# Nanobody substitutions against Helicobacter pylori uS15

The target was small ribosomal subunit protein uS15 from Helicobacter pylori.

Target sequence: MALNLEKKQEIIKAFATKENDTGSCEVQVALLNERIKLLTEHLKANPKDHSSRLGLLKLVAQRRNLLKYIKRTNHARYVVLIEKLGIKDR

Starting nanobody, numbered sequentially rather than by an antibody scheme: EVQLVESGGGVVQPGGSLRLSCAASGFTLSDYIMYWYRQAAGIERELIASIFRDGRAYYVDSVKGRFTISRDNSENTMYLQMNSLRAEDTGLYYCAADGGKSSLRPDYWGQGTLVTVSS

This is the structural model for those sequences.
């Protein structure tokens, strides 16, 4: 499920790690996190939408892979990121 | 009015130690995630240490084992103990406070204290 432009820009600005950061792993995790939330709510209302369910699983896998990368490469930034997004460290 | 005031910077020889202080006013320091950032000439500010509301501390690899972040909630003050200082530690050191849940940007910044490591 796609984000509207205003919400996307709000998230980019909030999770940028430096000025003009639009594509860092932290920004990408934050965008994925919001898309996962929206798609999860969609599937509560539309439980038989199997195409969207497969999309959700893909987004969750993408977020997991980015989080593993950030954890490995910059643990201090990883901890701040998951605290801000409310993601458990697992 | 919210203020963060760093102190304790100065000139020190390599291998030496400094203790930086960050005194907070206008808010309760223990309700915030507190950070130390460092800025060398020509480089963007970098996060080097953080202390969370529950007291957990985290460091970047370049300072692990040499720097220790701590806080004294009764004095509403955060500290950075810097040991085994190197020339590459030279720079402006900023404290920052972060109380928001939906942003990586700190809410408040200090003005910075200069640390120079030279022989």
């Amino acid at each position: 499920m796609a984000l509207n432009l205003e919400k996307k820009q709000e998230i980019i600005k909030a999770f940028a790690t430096k000025e003009n950061d639009t594509g860092s792993c932290e920004v990408q995790v934050a965008l994925l996190n919001e898309r996962i939330k929206l798609l999860t709510e969609h599937l509560k209302a539309n439980p038989k939408d199997h195409s969207s369910r497969l999309g959700l699983l893909k987004l969750v896998a993408q977020r997991r892979n980015l989080l593993k990368y950030i954890k490995r490469t910059n643990h201090a930034r990883y901890v701040v990121l998951i605290e801000k997004l409310g993601i458990k460290d697992r | 009015e919210v203020q963060l005031v760093e102190s304790g910077g100065g000139v020190v020889q390599p291998g030496g130690s400094l203790r930086l202080s960050c005194a907070a006013s206008g808010f309760t320091l223990s309700d915030y995630i507190m950070y130390w950032y460092r800025q060398a000439a020509g480089i963007e500010r970098e996060l080097i240490a953080s202390i969370f509301r529950d007291g957990r501390a985290y460091y970047v690899d370049s300072v692990k084992g040499r720097f220790t972040i701590s806080r004294d909630n009764s004095e509403n003050t955060m500290y950075l103990q810097m040991n085994s200082l190197r020339a590459e530690d030279t720079g402006l050191y900023y404290c920052a406070a972060d109380g928001g849940k939906s942003s990586l940007r700190p809410d408040y910044w200090g003005q910075g204290t200069l640390v120079t490591v030279s022989s």

All structures and binding effects described here were inferred by computation, and none was measured.

## The CDR3 loop

The first candidate, R105Y, replaced a CDR3 arginine that hydrogen-bonded to the backbone of target Lys13. It ranked worse than the starting design, which remained the parent sequence. No reliable complex was modelled, so the cause is uncertain, but tyrosine may lack the charge or flexibility that suited this position.

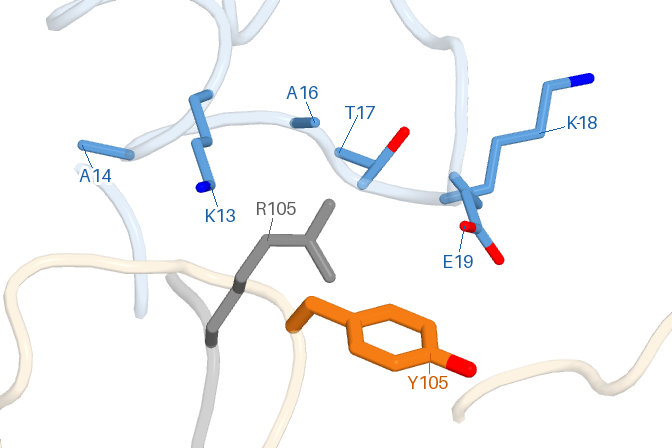
R105Y, with the old side chain in gray, the new one in orange, and target residues including Lys13, Ala14 and Ala16 in blue. Only one of the repeated predictions is pictured each time, with dashes for its possible hydrogen bonds; a bond that most other predictions lack is treated as absent in the text.

S103T added a methyl group to binder Ser103, which lay against target Ala14, hydrogen-bonded to that residue's backbone, and used its own backbone to bond with target Lys84. The predicted effect was negative. The candidate could not be placed with confidence, and a branched side chain may be too bulky for so close a fit.

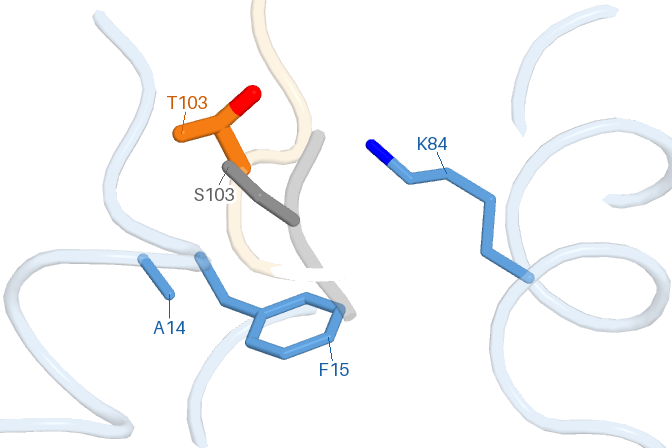
S103T beside target Ala14, Phe15 and Lys84.

Binder Lys101 only grazed target Lys84 before the K101R substitution. The exchange was predicted to be harmless, though it was not carried forward. Arginine made the same marginal contact, suggesting that either long, positively charged side chain could serve.

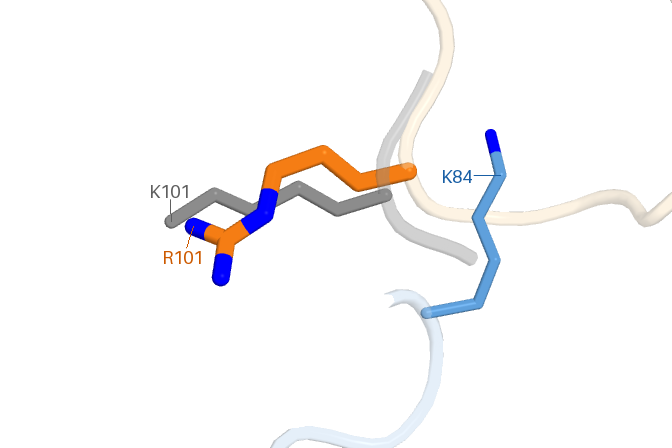
K101R shown with target Lys84.

S102G removed the side chain of binder Ser102, which made faint contact with target Ala14 and Phe15. This candidate ranked about level with the parent sequence, which was retained. Glycine brushed the same residues and target Lys84, so the serine hydroxyl had probably contributed little.

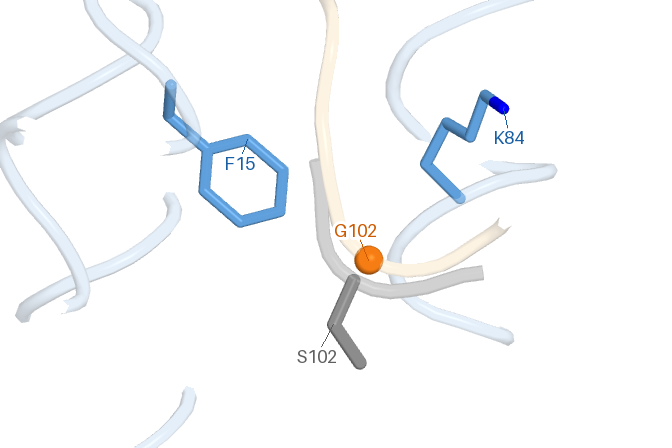
S102G near target Phe15 and Lys84.

Binder Leu104 nestled against target Phe15, Glu26 and Leu81, and shared a backbone-to-backbone hydrogen bond with target Ala14. Enlarging it through L104F was predicted to weaken binding. No dependable pose emerged. Phenylalanine is also hydrophobic, but its rigid ring may not fit the space that leucine occupied.

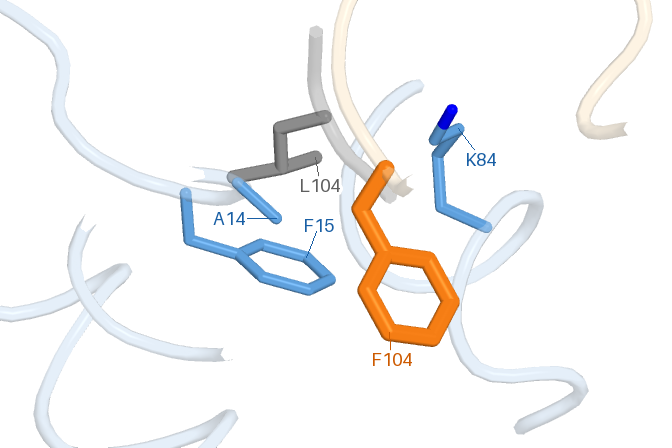
L104F with target Ala14, Phe15 and Lys84, the old binder laid onto the new pose.

## CDR2 and CDR3 around target Glu83 and Lys84

In CDR2, R56S shortened an arginine that only just reached target Glu83. The candidate ranked worse, and its position on the target was unresolved. So light a contact does not readily explain the result, although longer-range attraction to the glutamate might have mattered.

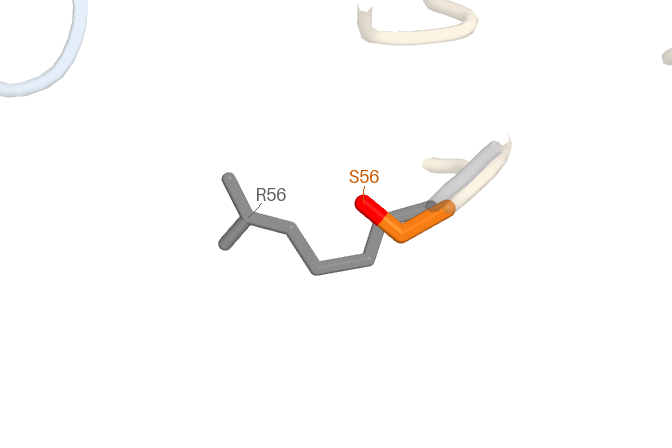
R56S, with the old binder laid onto the new pose and no target residue near enough to draw.

S102Y put an aromatic ring in place of the CDR3 serine that skimmed target Ala14 and Phe15. It ranked far better and became the parent sequence. Binder Tyr102 rested against target Phe15, Lys84 and Leu85. Elsewhere, framework Leu47 came to lie on target Arg77, while binder Arg53 lost its salt bridge to target Glu83. The ring probably covered a largely nonpolar patch that neither serine nor glycine could fill, which would also explain why those small residues were interchangeable.

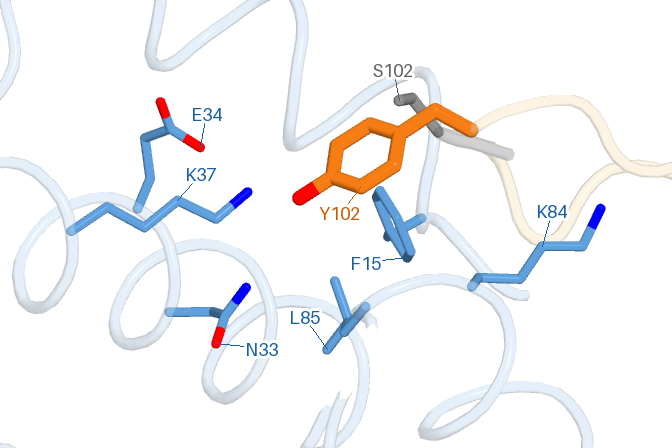
S102Y among target Phe15, Asn33, Glu34, Lys37, Lys84 and Leu85.

D98Y exchanged binder Asp98, the salt-bridge partner of target Lys84, for tyrosine. The predicted effect was strongly negative, and the aspartate stayed. Modelling gave no trustworthy arrangement of the two chains. Loss of the charge pair was a likely cause, perhaps compounded by the bulk of the ring.

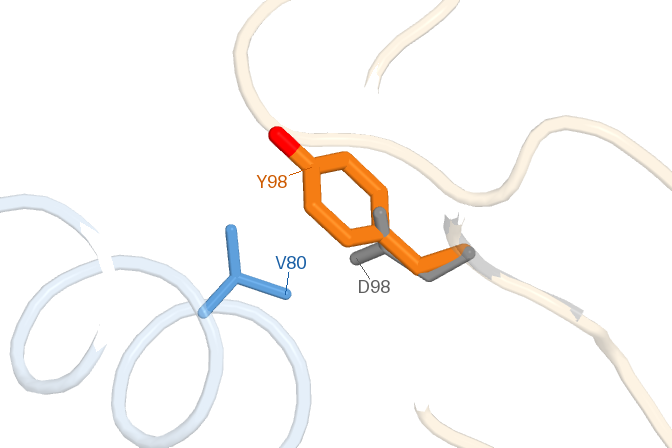
D98Y near target Val80, with the old binder superimposed on the new pose.

K101E reversed the charge of binder Lys101, whose backbone now hydrogen-bonded to target Lys84. The substitution was predicted to be very harmful, and it left the pose undetermined. Since arginine had been tolerated here, charge seems the likeliest explanation. A glutamate might repel binder Asp98 or compete with it for target Lys84, disturbing the loop.

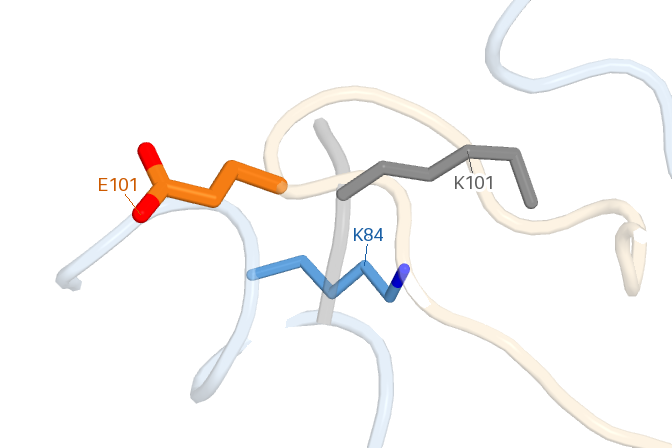
K101E alongside target Lys84.

Binder Arg53 retained only a glancing contact with target Glu83 when R53Q replaced it with a neutral amide. The candidate ranked better, making S102Y+R53Q the parent sequence. Gln53 had no persistent contact with the target, but binder Leu47 gained a backbone hydrogen bond to target Asn74. Local contacts do not explain the gain. Removing a long side chain that no longer formed a salt bridge may have let the nanobody settle differently.

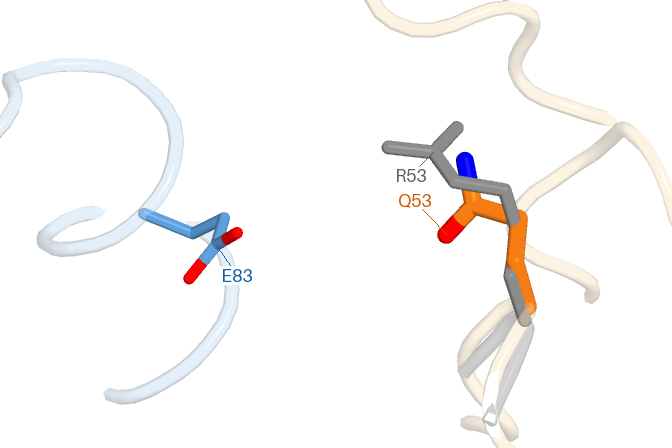
R53Q shown with target Glu83.

## The CDR2 strand and the flanks of CDR3

Y59N placed a small polar residue at binder Tyr59, on the fringe of target His75 and Ala76. It was predicted to weaken binding and was set aside. Asn59 kept only a slight contact with target Ala76, and target Asn74 lost both its hydrogen bond with the binder's Leu47 backbone and its packing with binder Val60. The aromatic ring may therefore have supported the neighbouring binder surface.

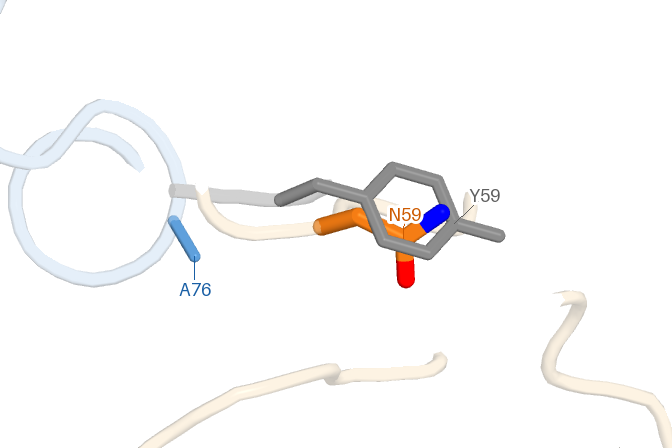
Y59N next to target Ala76.

With D98L, a nonpolar side chain replaced the CDR3 aspartate that paired with target Lys84. This candidate ranked far worse and yielded no credible complex. Leucine is much nearer to aspartate in size than tyrosine is, so the two results together pointed to the missing negative charge more than to crowding.

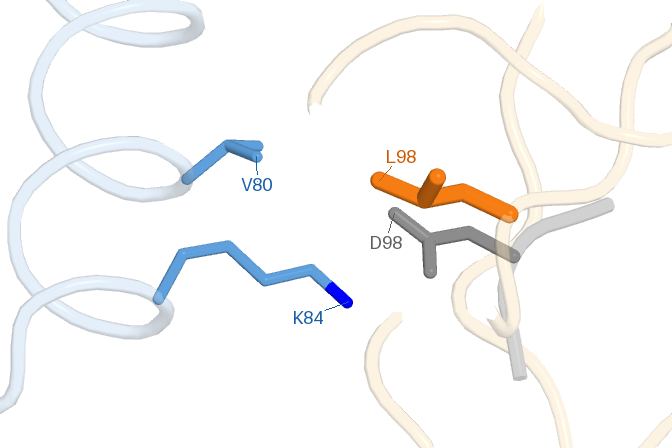
D98L with target Val80 and Lys84.

Y59W enlarged the ring of binder Tyr59, which lightly touched target His75 and Ala76. The predicted effect was neutral, and tyrosine was kept. Trp59 made the same peripheral contacts. Its tolerance, set against the result for asparagine, suggested that this position benefits from a large aromatic side chain without needing the tyrosine hydroxyl.

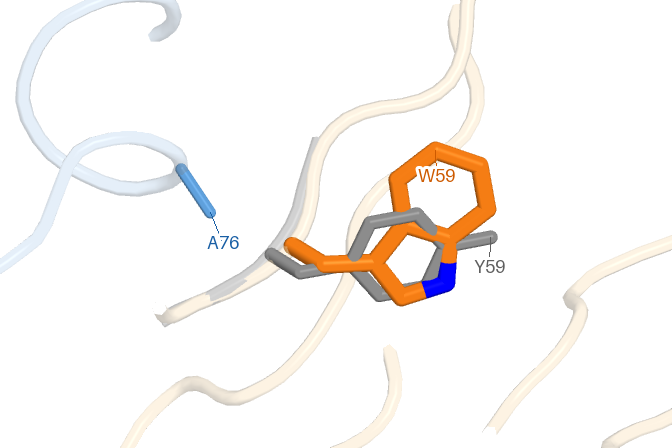
Y59W beside target Ala76.

R105E reversed the charge of binder Arg105, by now only loosely in touch with target Lys13, Ala14 and Ala16. Binding was predicted to weaken greatly, and no well-defined pose was found. Glutamate may have been repelled by target Lys13 and Lys18. That reading would fit neutral tyrosine having cost less, although it was tried in an earlier parent sequence.

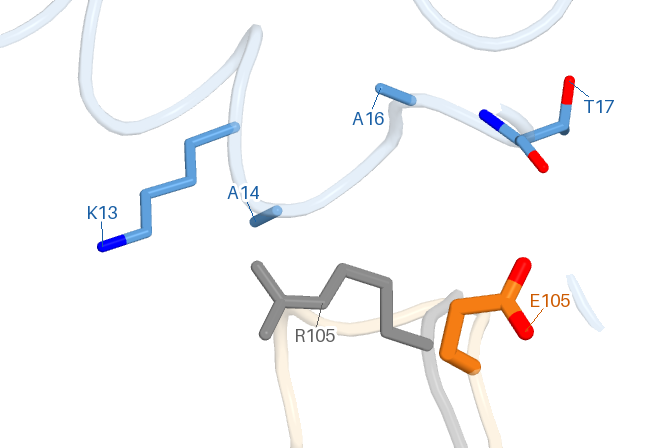
R105E near target Lys13, Ala14, Ala16 and Thr17.

## The packing surfaces of CDR2 and CDR3

F52L trimmed binder Phe52, whose ring lay across target Val79, Val80 and Glu83. The ranking hardly moved, and the parent sequence stood. Of those residues, Leu52 pressed against only Val79, while binder Ser50 gained a hydrogen bond to the backbone of target Ala76. The new bond may have offset the reduced packing.

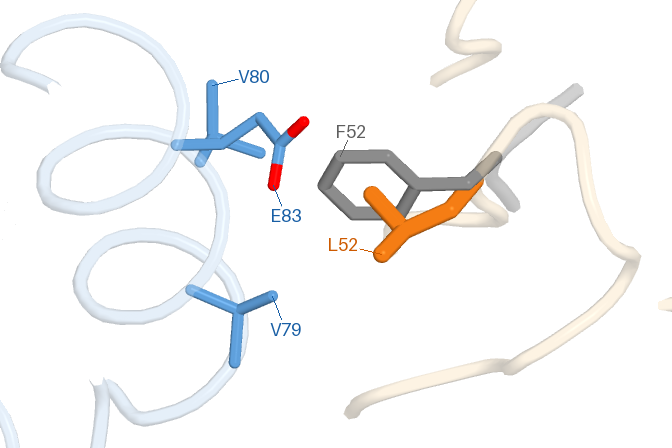
F52L facing target Val79, Val80 and Glu83.

S50D introduced a charge at binder Ser50, which sat just within reach of target Ala76 and Val80. It was predicted to be neither helpful nor harmful and was not adopted. Asp50 fitted against target Ala76, but binder Leu47 lost its hydrogen bond to target Asn74, and binder Val60 lost its packing there. The gain and the losses plausibly cancelled.

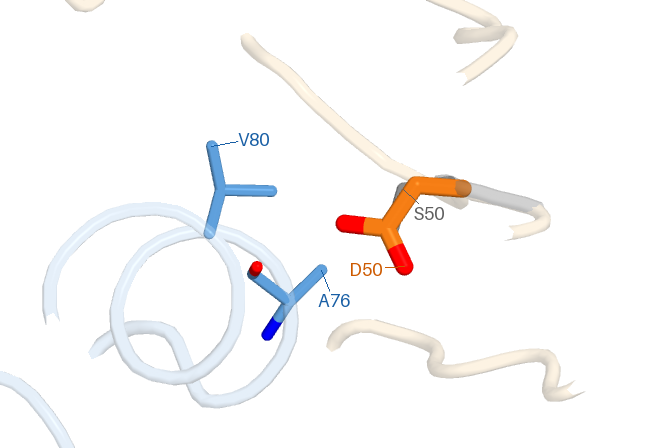
S50D with target Ala76 and Val80.

L104P put proline in place of the CDR3 leucine that bonded backbone to backbone with target Ala14 and sat among target Phe15, Glu26, Arg77 and Leu81. The predicted effect was large and negative, with no reliable binding geometry. Proline lacks a backbone amide hydrogen, restricts the loop and has less reach than leucine, so it could have compromised both the hydrogen bond and the packing.

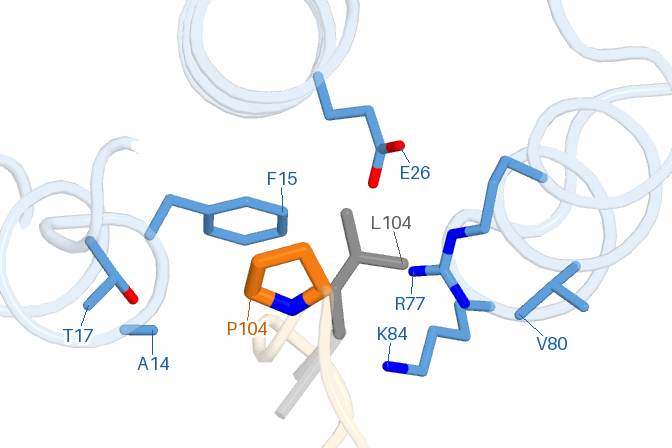
L104P amid target residues including Ala14, Phe15, Glu26 and Arg77.

## The whole interface

The best design overall carried S102Y+R53Q and ranked far better than the start, with a confidently predicted interface.

Final sequence: EVQLVESGGGVVQPGGSLRLSCAASGFTLSDYIMYWYRQAAGIERELIASIFQDGRAYYVDSVKGRFTISRDNSENTMYLQMNSLRAEDTGLYYCAADGGKYSLRPDYWGQGTLVTVSS

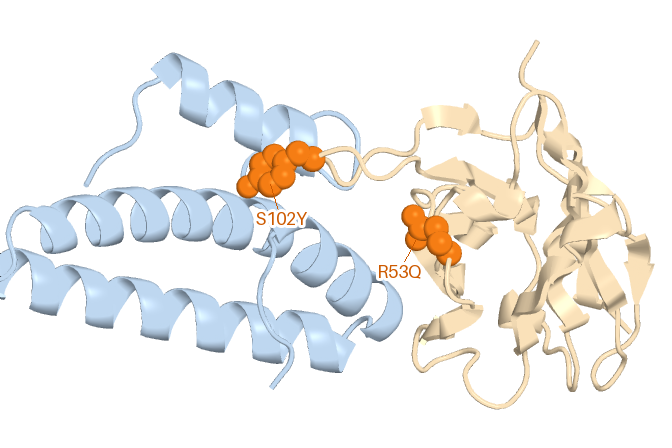
The whole final complex, with the target in pale blue, the binder in pale orange, and the side chains changed by S102Y+R53Q as orange spheres.

The predictions favored a binder whose CDR3 fitted closely around target Ala14, Phe15 and Lys84. That meant a negative charge at binder position 98 to pair with target Lys84, which also hydrogen-bonded to the backbones of binder Lys101 and Ser103. Position 102 was best filled by tyrosine, which covered target Phe15, Lys84 and Leu85 and, in the final model, hydrogen-bonded to target Glu34. A small serine at binder position 103 and an aliphatic leucine at 104 suited the surface around target Ala14, while positive side chains were preferred at 101 and 105.

A second patch placed binder Tyr35, Phe52 and Tyr58 along the target helix bearing Val79 and Val80. The framework also took part, with Tyr37 hydrogen-bonding to target Arg77, Glu44 lying against target Lys18, and Leu47 and Val60 meeting target Asn74. Of these binder residues only Phe52 was varied, and it tolerated a smaller hydrophobic side chain. Nearby in the binder, the predictions favored glutamine over arginine at 53, arginine over serine at 56, and an aromatic ring at 59.

Above all, the predictions argued against removing the charge of binder Asp98, placing an acid at 101 or 105, or putting proline at 104. Extra bulk at 103 or 104 was also disfavored. Sparse contact with the target did not mean that a position was free to change, as binder positions 56, 59 and 105 showed.